# An antibody Fv against a DUF982 protein, mutation by mutation

Our target is a DUF982 domain-containing protein from Phyllobacteriaceae.

Target sequence: MTATNVQFPEPVVLRTGDRVLEIRDAMQAAQTLAEAWPATRGKWYHAANRACRSAVRGETSPQLARNMFVQAVDESRLGA

Starting Fv, with heavy (H:) and light (L:) chains each numbered sequentially: VH: EVQLVESGGGLVQPGGSLRLSCAASGFTLSRYIIHWVRQAPGKGLEWVGWILLSMGDTDYADSVKGRFTISADTSKNTAYLQMNSLRAEDTAVYYCARQGFGLPYWGQGTLVTVSS VL: DIQMTQSPSSLSASVGDRVTITCRASQDIDDYLAWYQQKPGKAPKLLIYSADTLQSGVPSRFSGSGSGTDFTLTISSLQPEDFATYYCQQDYTIRLTFGQGTKVEIK

Structure prediction before any mutation:
């Protein structure tokens, strides 16, 4: 998988405990969704996961993946 | 290299308590979902619970809820499973595992035997 | 919670045989399905994640397929080292559940 063309137009900022994490591309977003996402996993979690994986494969835009990922962040209340 | 090492297993009487440790190396434990999974002798795998310390989030299987507590210590990079009110059916090898795509990292397990 | 049902519970096969193990989820879990191999006295080893993606270092004779509720693990040409118990597992929710296991014995 290539990560170069999957960069988000702007980072998405998450609050994790006392720290702030910047998610800069669709691959990083997919990894975060898999490894470190809290219990709230509704429709936006699944939409974001599909969109980020599709963006990594070059099948959809990083902008769409970012939009879906932001919705998942809001769904799980991880916004900075 | 990512490694997980369980310890603290042993023989305990019904109604007793025991604390297991899961020492992590090669990554910052508090940033990842850590699962506890057990396997009774000759039986299949059963999920026990998980912790994501960075977000203060835990959950437990119904079979252990109220008796078991998962915690972690960032200074020691270690997760813990506190087991109270132990029953014979809690006899198992206890594994810790780190969430990824599936569970790619497991410890080797520690045996807990609950017997009179 | 999501129940995972494996079939068969055990099987015997010869070296070189194609082996198929199935797993059914009690609800739609999209592709959130992993397969593990476990040998006696050892921790489980991840083989396949996301239903069909081979974990790094796993031989290409292993493959997975399916989505939704019905999933299949296939070993295209069984080797002596493939004697083990195999488990499916869902992580559609983070309340993980496993199938009951399939023991594969080499004739």
């Amino acid at each position: 998988m290539t990560a170069t063309n999957v960069q988000f137009p702007e980072p998405v900022v998450l609050r994790t405990g006392d720290r702030v994490l910047e998610i800069r591309d669709a691959m990083q977003a997919a990894q975060t969704l898999a490894e470190a996402w809290p219990a709230t996993r509704g429709k936006w979690y699944h939409a974001a996961n599909r969109a980020c994986r599709s963006a990594v494969r070059g099948e959809t835009s990083p902008q769409l993946a970012r939009n879906m990922f932001v919705q998942a962040v809001d769904e799980s209340r991880l916004g900075a | 290299e990512v490694q997980l090492v369980e310890s603290g297993g042993g023989l305990v009487q019904p109604g007793g308590s025991l604390r297991l440790s899961c020492a992590a190396s090669g990554f910052t434990l508090s940033r990842y979902i850590i699962h506890w999974v057990r396997q009774a002798p000759g039986k299949g795998l059963e999920w026990v619970g998980w912790i994501l310390l960075s977000m203060g989030d835990t959950d437990y299987a119904d079979s252990v809820k109220g008796r078991f507590t998962i915690s972690a210590d960032t200074s020691k990079n270690t997760a813990y499973l506190q087991m109270n009110s132990l029953r014979a059916e809690d006899t198992a090898v206890y594994y810790c595992a780190r969430q990824g795509f599936g569970l790619p990292y497991w410890g080797q397990g520690t045996l807990v035997t609950v017997s009179s | 919670d999501i129940q995972m049902t494996q079939s068969p519970s055990s099987l015997s096969a010869s070296v070189g045989d194609r082996v198929t193990i199935t797993c059914r989820a009690s609800q739609d879990i999209d592709d959130y399905l992993a397969w593990y191999q476990q040998k006696p006295g050892k921790a489980p080893k991840l083989l396949i994640y996301s239903a069909d993606t081979l974990q790094s270092g796993v031989p290409s004779r292993f493959s997975g397929s399916g989505s939704g509720t019905d999933f299949t693990l296939t070993i295209s040409s069984l080797q002596p080292e493939d004697f083990a118990t195999y488990y499916c597992q869902q992580d559609y929710t983070i309340r993980l559940t496993f199938g009951q296991g399939t023991k594969v014995e080499i004739k």

Every structure and binding outcome we discuss is computed, not measured.

## 1. H:M55Q

We begin in CDR-H2, where H:Met55 rests against Thr16, Pro38 and Leu78 (unprefixed residues are the target's). The prediction for H:M55Q is affinity-neutral. Glutamine keeps only Pro38, so the other contacts seem dispensable. The starting Fv remains our working design.

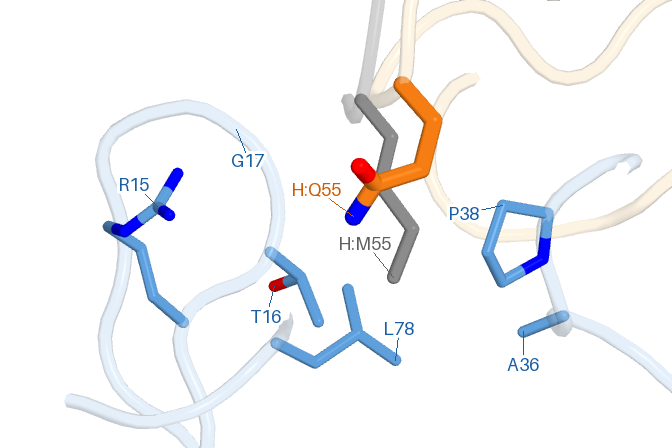
H:M55Q near Thr16, Pro38 and Leu78, with the old side chain gray, the new one orange and target residues blue. The close-ups each come from a single predicted structure, whose polar contacts are dashed; only those that persist from model to model count as bonds in the text.

## 2. H:I33E and L:D91K

H:Ile33, in CDR-H1, touches Glu35 and Ala36 and shares a backbone hydrogen bond with Glu35. L:Asp91, in CDR-L3, has no stable partner. Against the working design, the double mutant wins on predicted affinity.

H:Glu33 keeps the Glu35 contacts, hydrogen-bonds to the Trp37 backbone and forms a salt bridge with Arg41. L:Lys91 reaches the Ala34 backbone. These polar links plausibly help, though we cannot divide the credit. We carry both mutations forward.

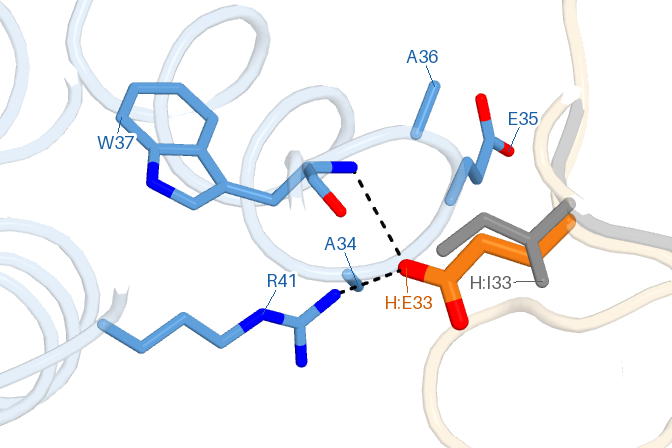
H:I33E beside Glu35, Trp37 and Arg41.

## 3. H:M55Q

We revisit H:M55Q in this new background, where methionine still touches Thr16, Pro38 and Leu78. The modelled mutant holds the target about as firmly. Glutamine again retains just Pro38, while H:Ser54 gains a backbone hydrogen bond with Gly17. Methionine stays.

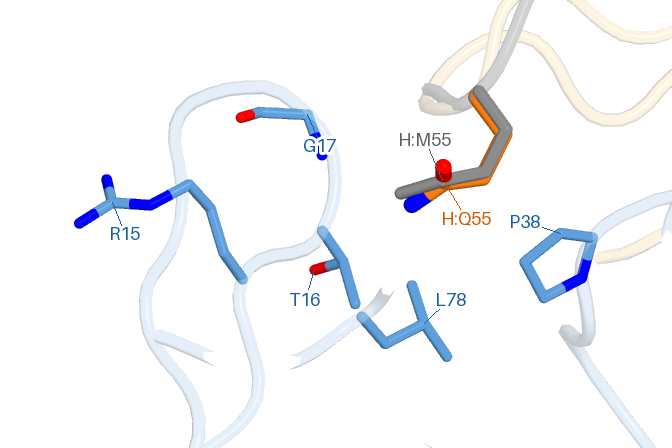
H:M55Q with Thr16, Gly17, Pro38 and Leu78.

## 4. L:Y32E

Over in CDR-L1, L:Tyr32 lies against His46 and Asn49 and hydrogen-bonds to both. With glutamate here, predicted engagement with the target intensifies.

L:Glu32 trades those contacts for a salt bridge with Arg53, and H:Glu33 settles against Ala36. This target helix presents Arg50, Arg53 and Arg57, so an acid probably suits it better than an aromatic ring. The mutant becomes our working design.

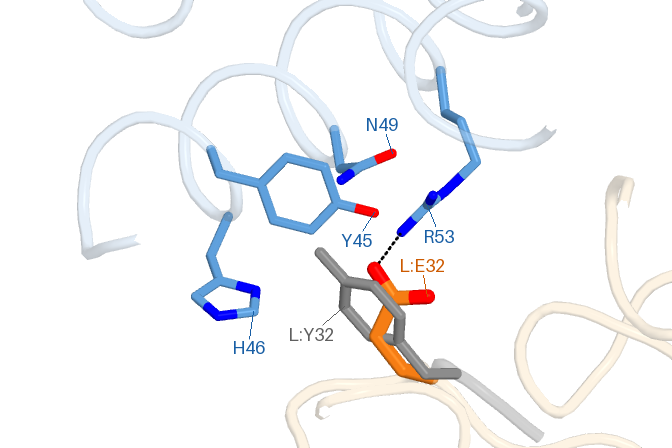
L:Y32E facing His46, Asn49 and Arg53.

## 5. H:D57F

H:Asp57, in CDR-H2, touches Ala39 and hydrogen-bonds to its backbone. Once we make H:D57F, the predicted interaction is undermined. The ring meets Pro38 and Ala39 but cannot make that hydrogen bond, and the added nonpolar contact apparently fails to compensate. We keep aspartate.

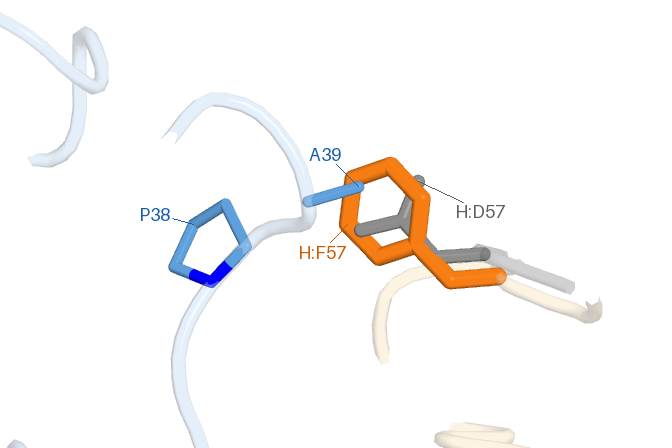
H:D57F next to Pro38 and Ala39.

## 6. L:I94D

L:Ile94, in CDR-L3, nestles against Ala39 and Arg41. The computed binding outlook for L:I94D is strongly negative.

You might expect aspartate to pair with Arg41, but it touches only Ala39. H:Glu33 also loses Ala36, and H:Asp57 shifts toward Pro38. Isoleucine's nonpolar bulk probably supports the fit around this target loop, so we keep it.

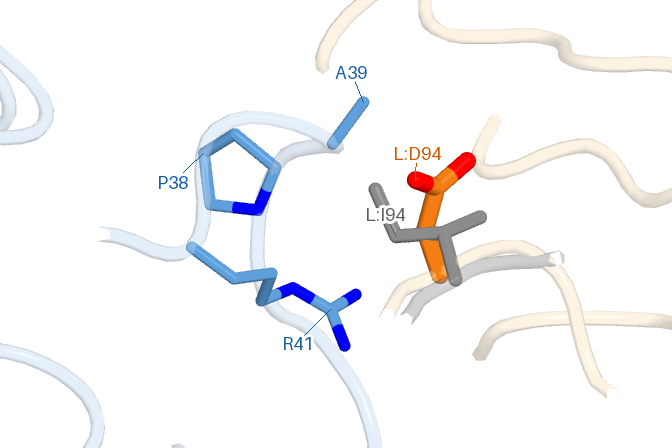
L:I94D with Ala39 and Arg41.

## 7. H:S54I

H:Ser54, in CDR-H2, only grazes Gly17. We would label H:S54I affinity-neutral in the prediction. Isoleucine reaches Thr16 and Arg19, yet extra contact with these target strands seems to buy little. The working design is unchanged.

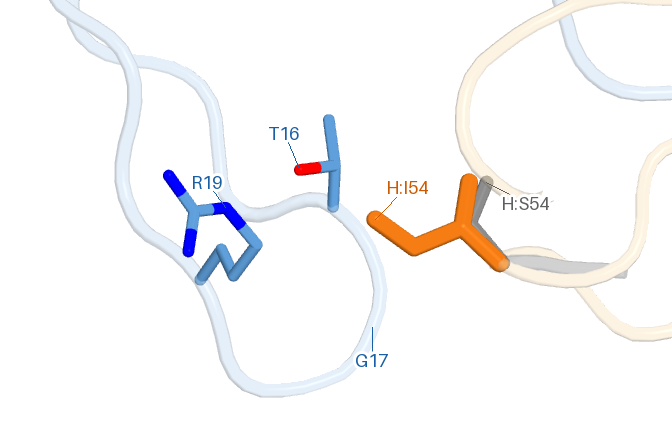
H:S54I near Thr16, Gly17 and Arg19.

## 8. H:E33K

Now we reverse the charge of H:Glu33, which contacts Glu35, Ala36 and the Trp37 backbone and pairs with Arg41. Against the working design, H:E33K roughly ties on predicted affinity.

Lysine keeps the hydrogen bonds to the Glu35 and Trp37 backbones, although it puts positive charge near Arg41. New hydrogen bonds elsewhere, including H:Gln99 to Ala34, may compensate. So the salt bridge looks replaceable, and backbone recognition may matter more. We retain glutamate.

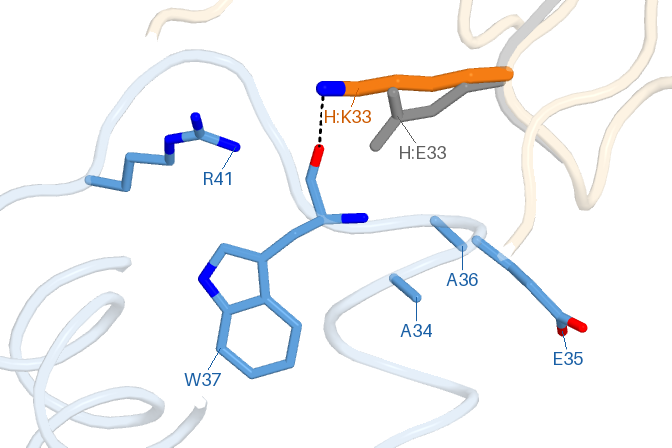
H:E33K beside Glu35, Trp37 and Arg41.

## 9. L:D30A

L:Asp30, in CDR-L1, forms a salt bridge with Arg50. With L:D30A, the modelled binder holds the target less firmly. Alanine finds no lasting partner, and H:Glu33 slips off Ala36. The lost charge pair is the likeliest cause, and aspartate stays.

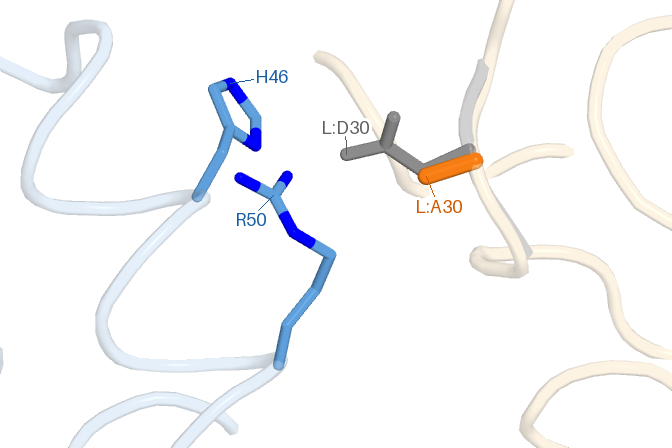
L:D30A opposite His46 and Arg50.

## 10. H:W50D and H:D57V

Both CDR-H2 residues meet Ala39: H:Trp50 leans on it, and H:Asp57 bonds to its backbone. This mutant's predicted engagement fades sharply.

Neither replacement maintains a target contact, and H:Glu33 loses much of its hold, including the Trp37 hydrogen bond. The grip on this loop seems to loosen as a whole, though we cannot assign the damage to either mutation. We keep neither.

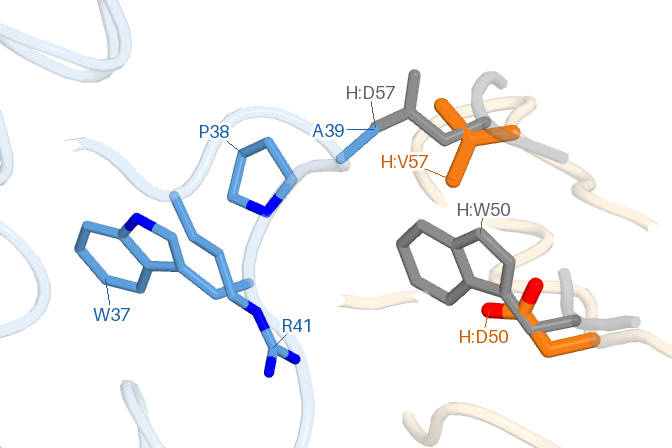
H:W50D and H:D57V around Trp37, Pro38 and Ala39.

## 11. H:M55I and H:D57F

Here we replace H:Met55, which touches Thr16, Pro38 and Leu78, together with H:Asp57, the partner of the Ala39 backbone. Once both changes are made, the computed interaction is severely undermined.

Isoleucine loses Leu78, and phenylalanine again sacrifices the hydrogen bond. The drop exceeds that of H:D57F alone, suggesting that isoleucine adds a cost in this pairing. Glutamine lost Leu78 harmlessly, so branching may be the problem. Both mutations are discarded.

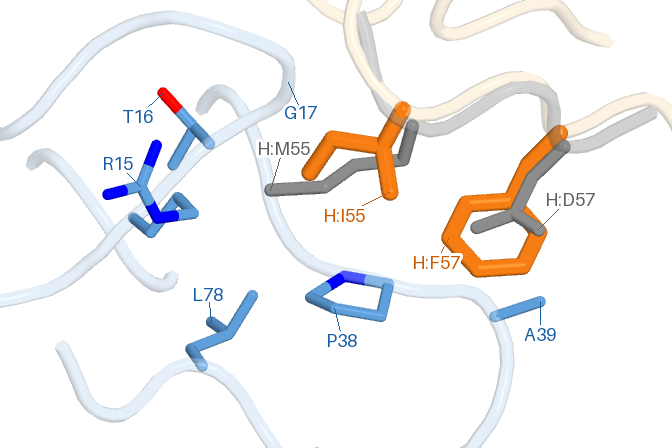
H:M55I and H:D57F with Thr16, Pro38, Ala39 and Leu78.

## 12. H:Q99K

H:Gln99, in CDR-H3, makes only faint contact with Ala34 and Glu35. For H:Q99K, the predicted binding outlook is positive.

Lysine hydrogen-bonds to the Ala34 backbone, near the end of a target helix, where exposed carbonyls often welcome a positive charge. That apparently outweighs its proximity to Arg41. This is our new working design.

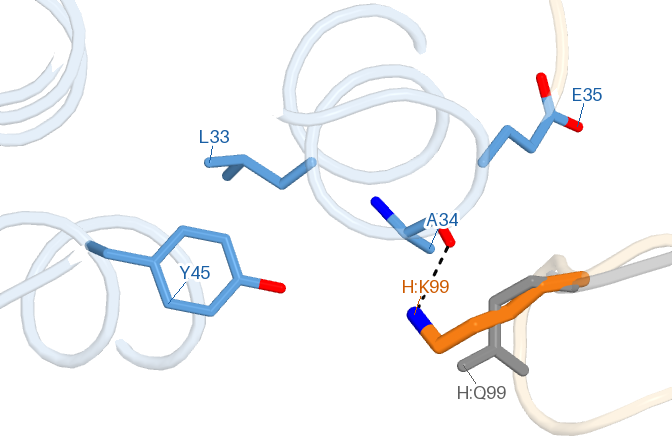
H:Q99K near Ala34 and Glu35.

## 13. H:D57N

We return to H:Asp57 and its hydrogen bond to the Ala39 backbone. The computed verdict on H:D57N is affinity-neutral. Asparagine preserves both that bond and the close fit against Ala39. Considering the phenylalanine and valine mutants too, we infer that hydrogen bonding matters here more than charge. Aspartate stays.

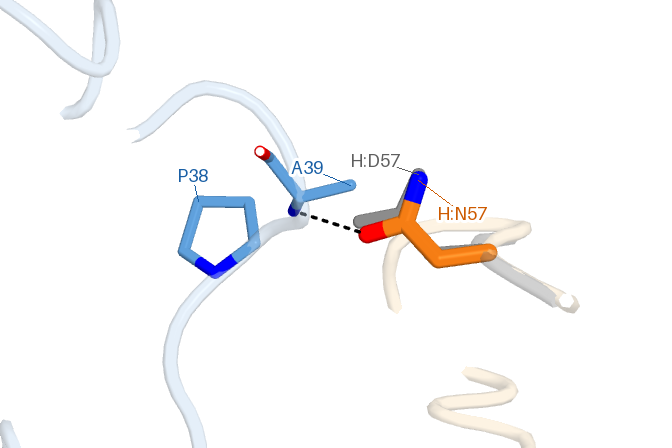
H:D57N against Pro38 and Ala39.

## 14. L:T53Q

L:Thr53, in CDR-L2, just brushes Arg57. Against the working design, L:T53Q comes out about level on predicted affinity. Glutamine's contact is equally slight, suggesting a peripheral position. We keep threonine.

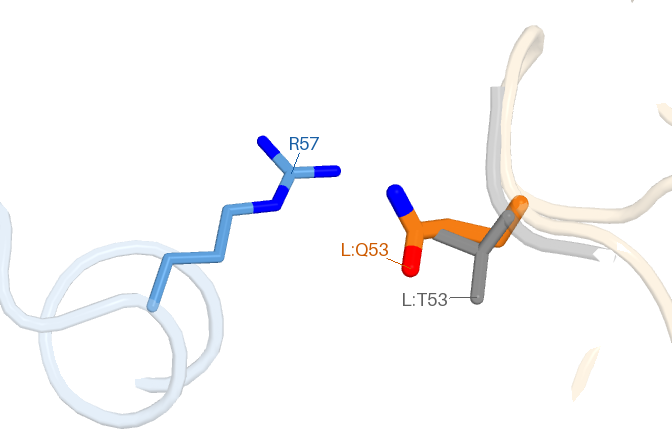
L:T53Q near Arg57.

## 15. H:R98K and L:D52G

H:Arg98, in CDR-H3, initially paired with Glu35 but now scarcely reaches it. L:Asp52, in CDR-L2, forms a salt bridge with Arg57. With both mutations, the binder is expected to hold the target about as firmly.

Lysine stays marginal, and glycine gives up Arg57 altogether. That salt bridge therefore looks expendable, at least in this combination. Neither change is adopted.

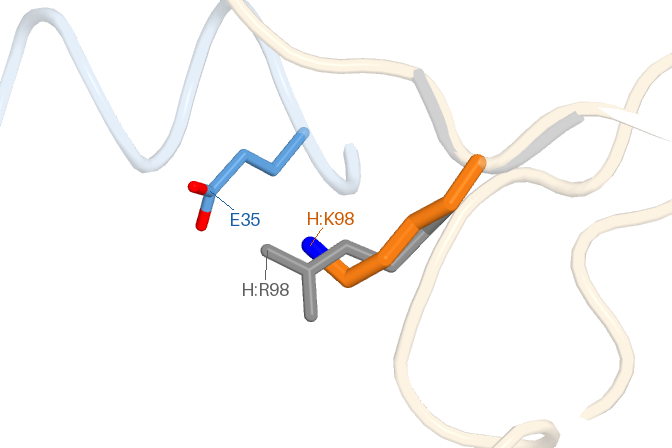
H:R98K near Glu35.

## 16. L:S50F and L:D52N

Still in CDR-L2, L:Ser50 hydrogen-bonds to Arg53 while L:Asp52 pairs with Arg57. The double mutant's predicted engagement remains steady.

Phenylalanine lies against Arg53, perhaps making up for the lost hydrogen bond, and asparagine hardly reaches Arg57. Once again the Arg57 bridge disappears without an evident net cost. The working design stands.

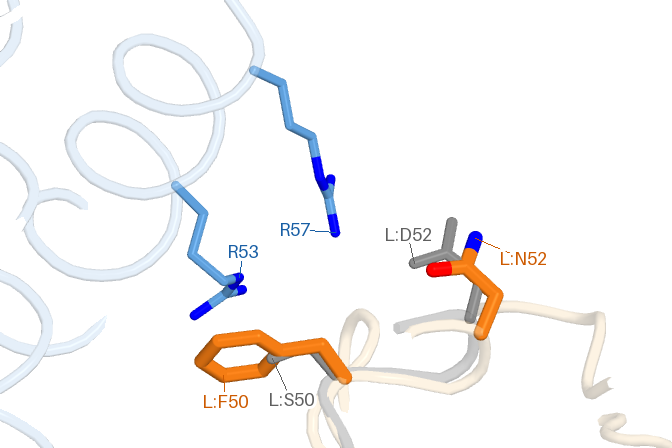
L:S50F and L:D52N facing Arg53 and Arg57.

## 17. L:E32D

L:Glu32 forms a salt bridge with Arg53, and L:E32D shortens it by one carbon. The predicted interaction is essentially preserved.

Aspartate loses the bridge and only skims His46, while L:Asp31 draws closer against Arg53. Perhaps, then, the earlier gain over tyrosine reflects local negative charge or reduced bulk more than one particular salt bridge. We keep glutamate.

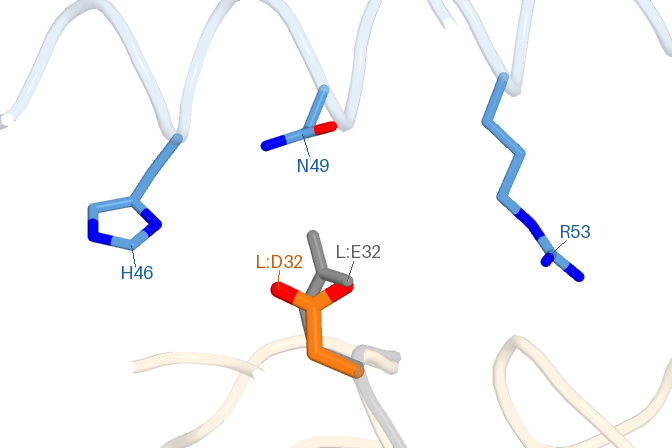
L:E32D with His46, Asn49 and Arg53.

## What this target wants

Our best design is mutant 12, carrying H:I33E, H:Q99K, L:Y32E and L:D91K. It has a confidently modelled interface and is predicted to bind far better than the starting Fv.

Final sequence: VH: EVQLVESGGGLVQPGGSLRLSCAASGFTLSRYEIHWVRQAPGKGLEWVGWILLSMGDTDYADSVKGRFTISADTSKNTAYLQMNSLRAEDTAVYYCARKGFGLPYWGQGTLVTVSS VL: DIQMTQSPSSLSASVGDRVTITCRASQDIDDELAWYQQKPGKAPKLLIYSADTLQSGVPSRFSGSGSGTDFTLTISSLQPEDFATYYCQQKYTIRLTFGQGTKVEIK

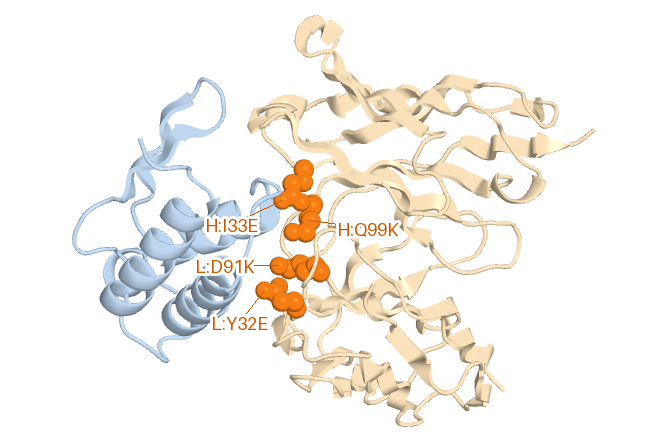
The final complex, with the target pale blue, the binder pale orange and side chains that differ from the start as orange spheres.

The predictions favor a binder that hydrogen-bonds to the target backbone from Ala34 to Ala39. That means lysine at H:99, a long polar side chain such as glutamate or lysine at H:33, and aspartate or asparagine at H:57.

They also favor nonpolar support around those bonds, from L:Ile94 and probably H:Trp50, which was never changed alone. H:Leu52 on Ala36 and Trp37, and H:Phe101 on the helix from Met27 to Ala34, complete the modelled fit but remain untested. So does the separate contribution of L:Lys91, which ends up near the like charge of Arg53.

Along the arginine-rich helix, the predictions favor an acidic CDR-L1, with L:Asp30 on Arg50, L:Asp31 on Arg53 and either acid at L:32. Contacts around Arg57 and Thr16 appear more forgiving.

Finally, they argue against removing the acid at L:30, putting a nonpolar residue at H:57, or swapping L:Ile94 for aspartate simply because an arginine is nearby.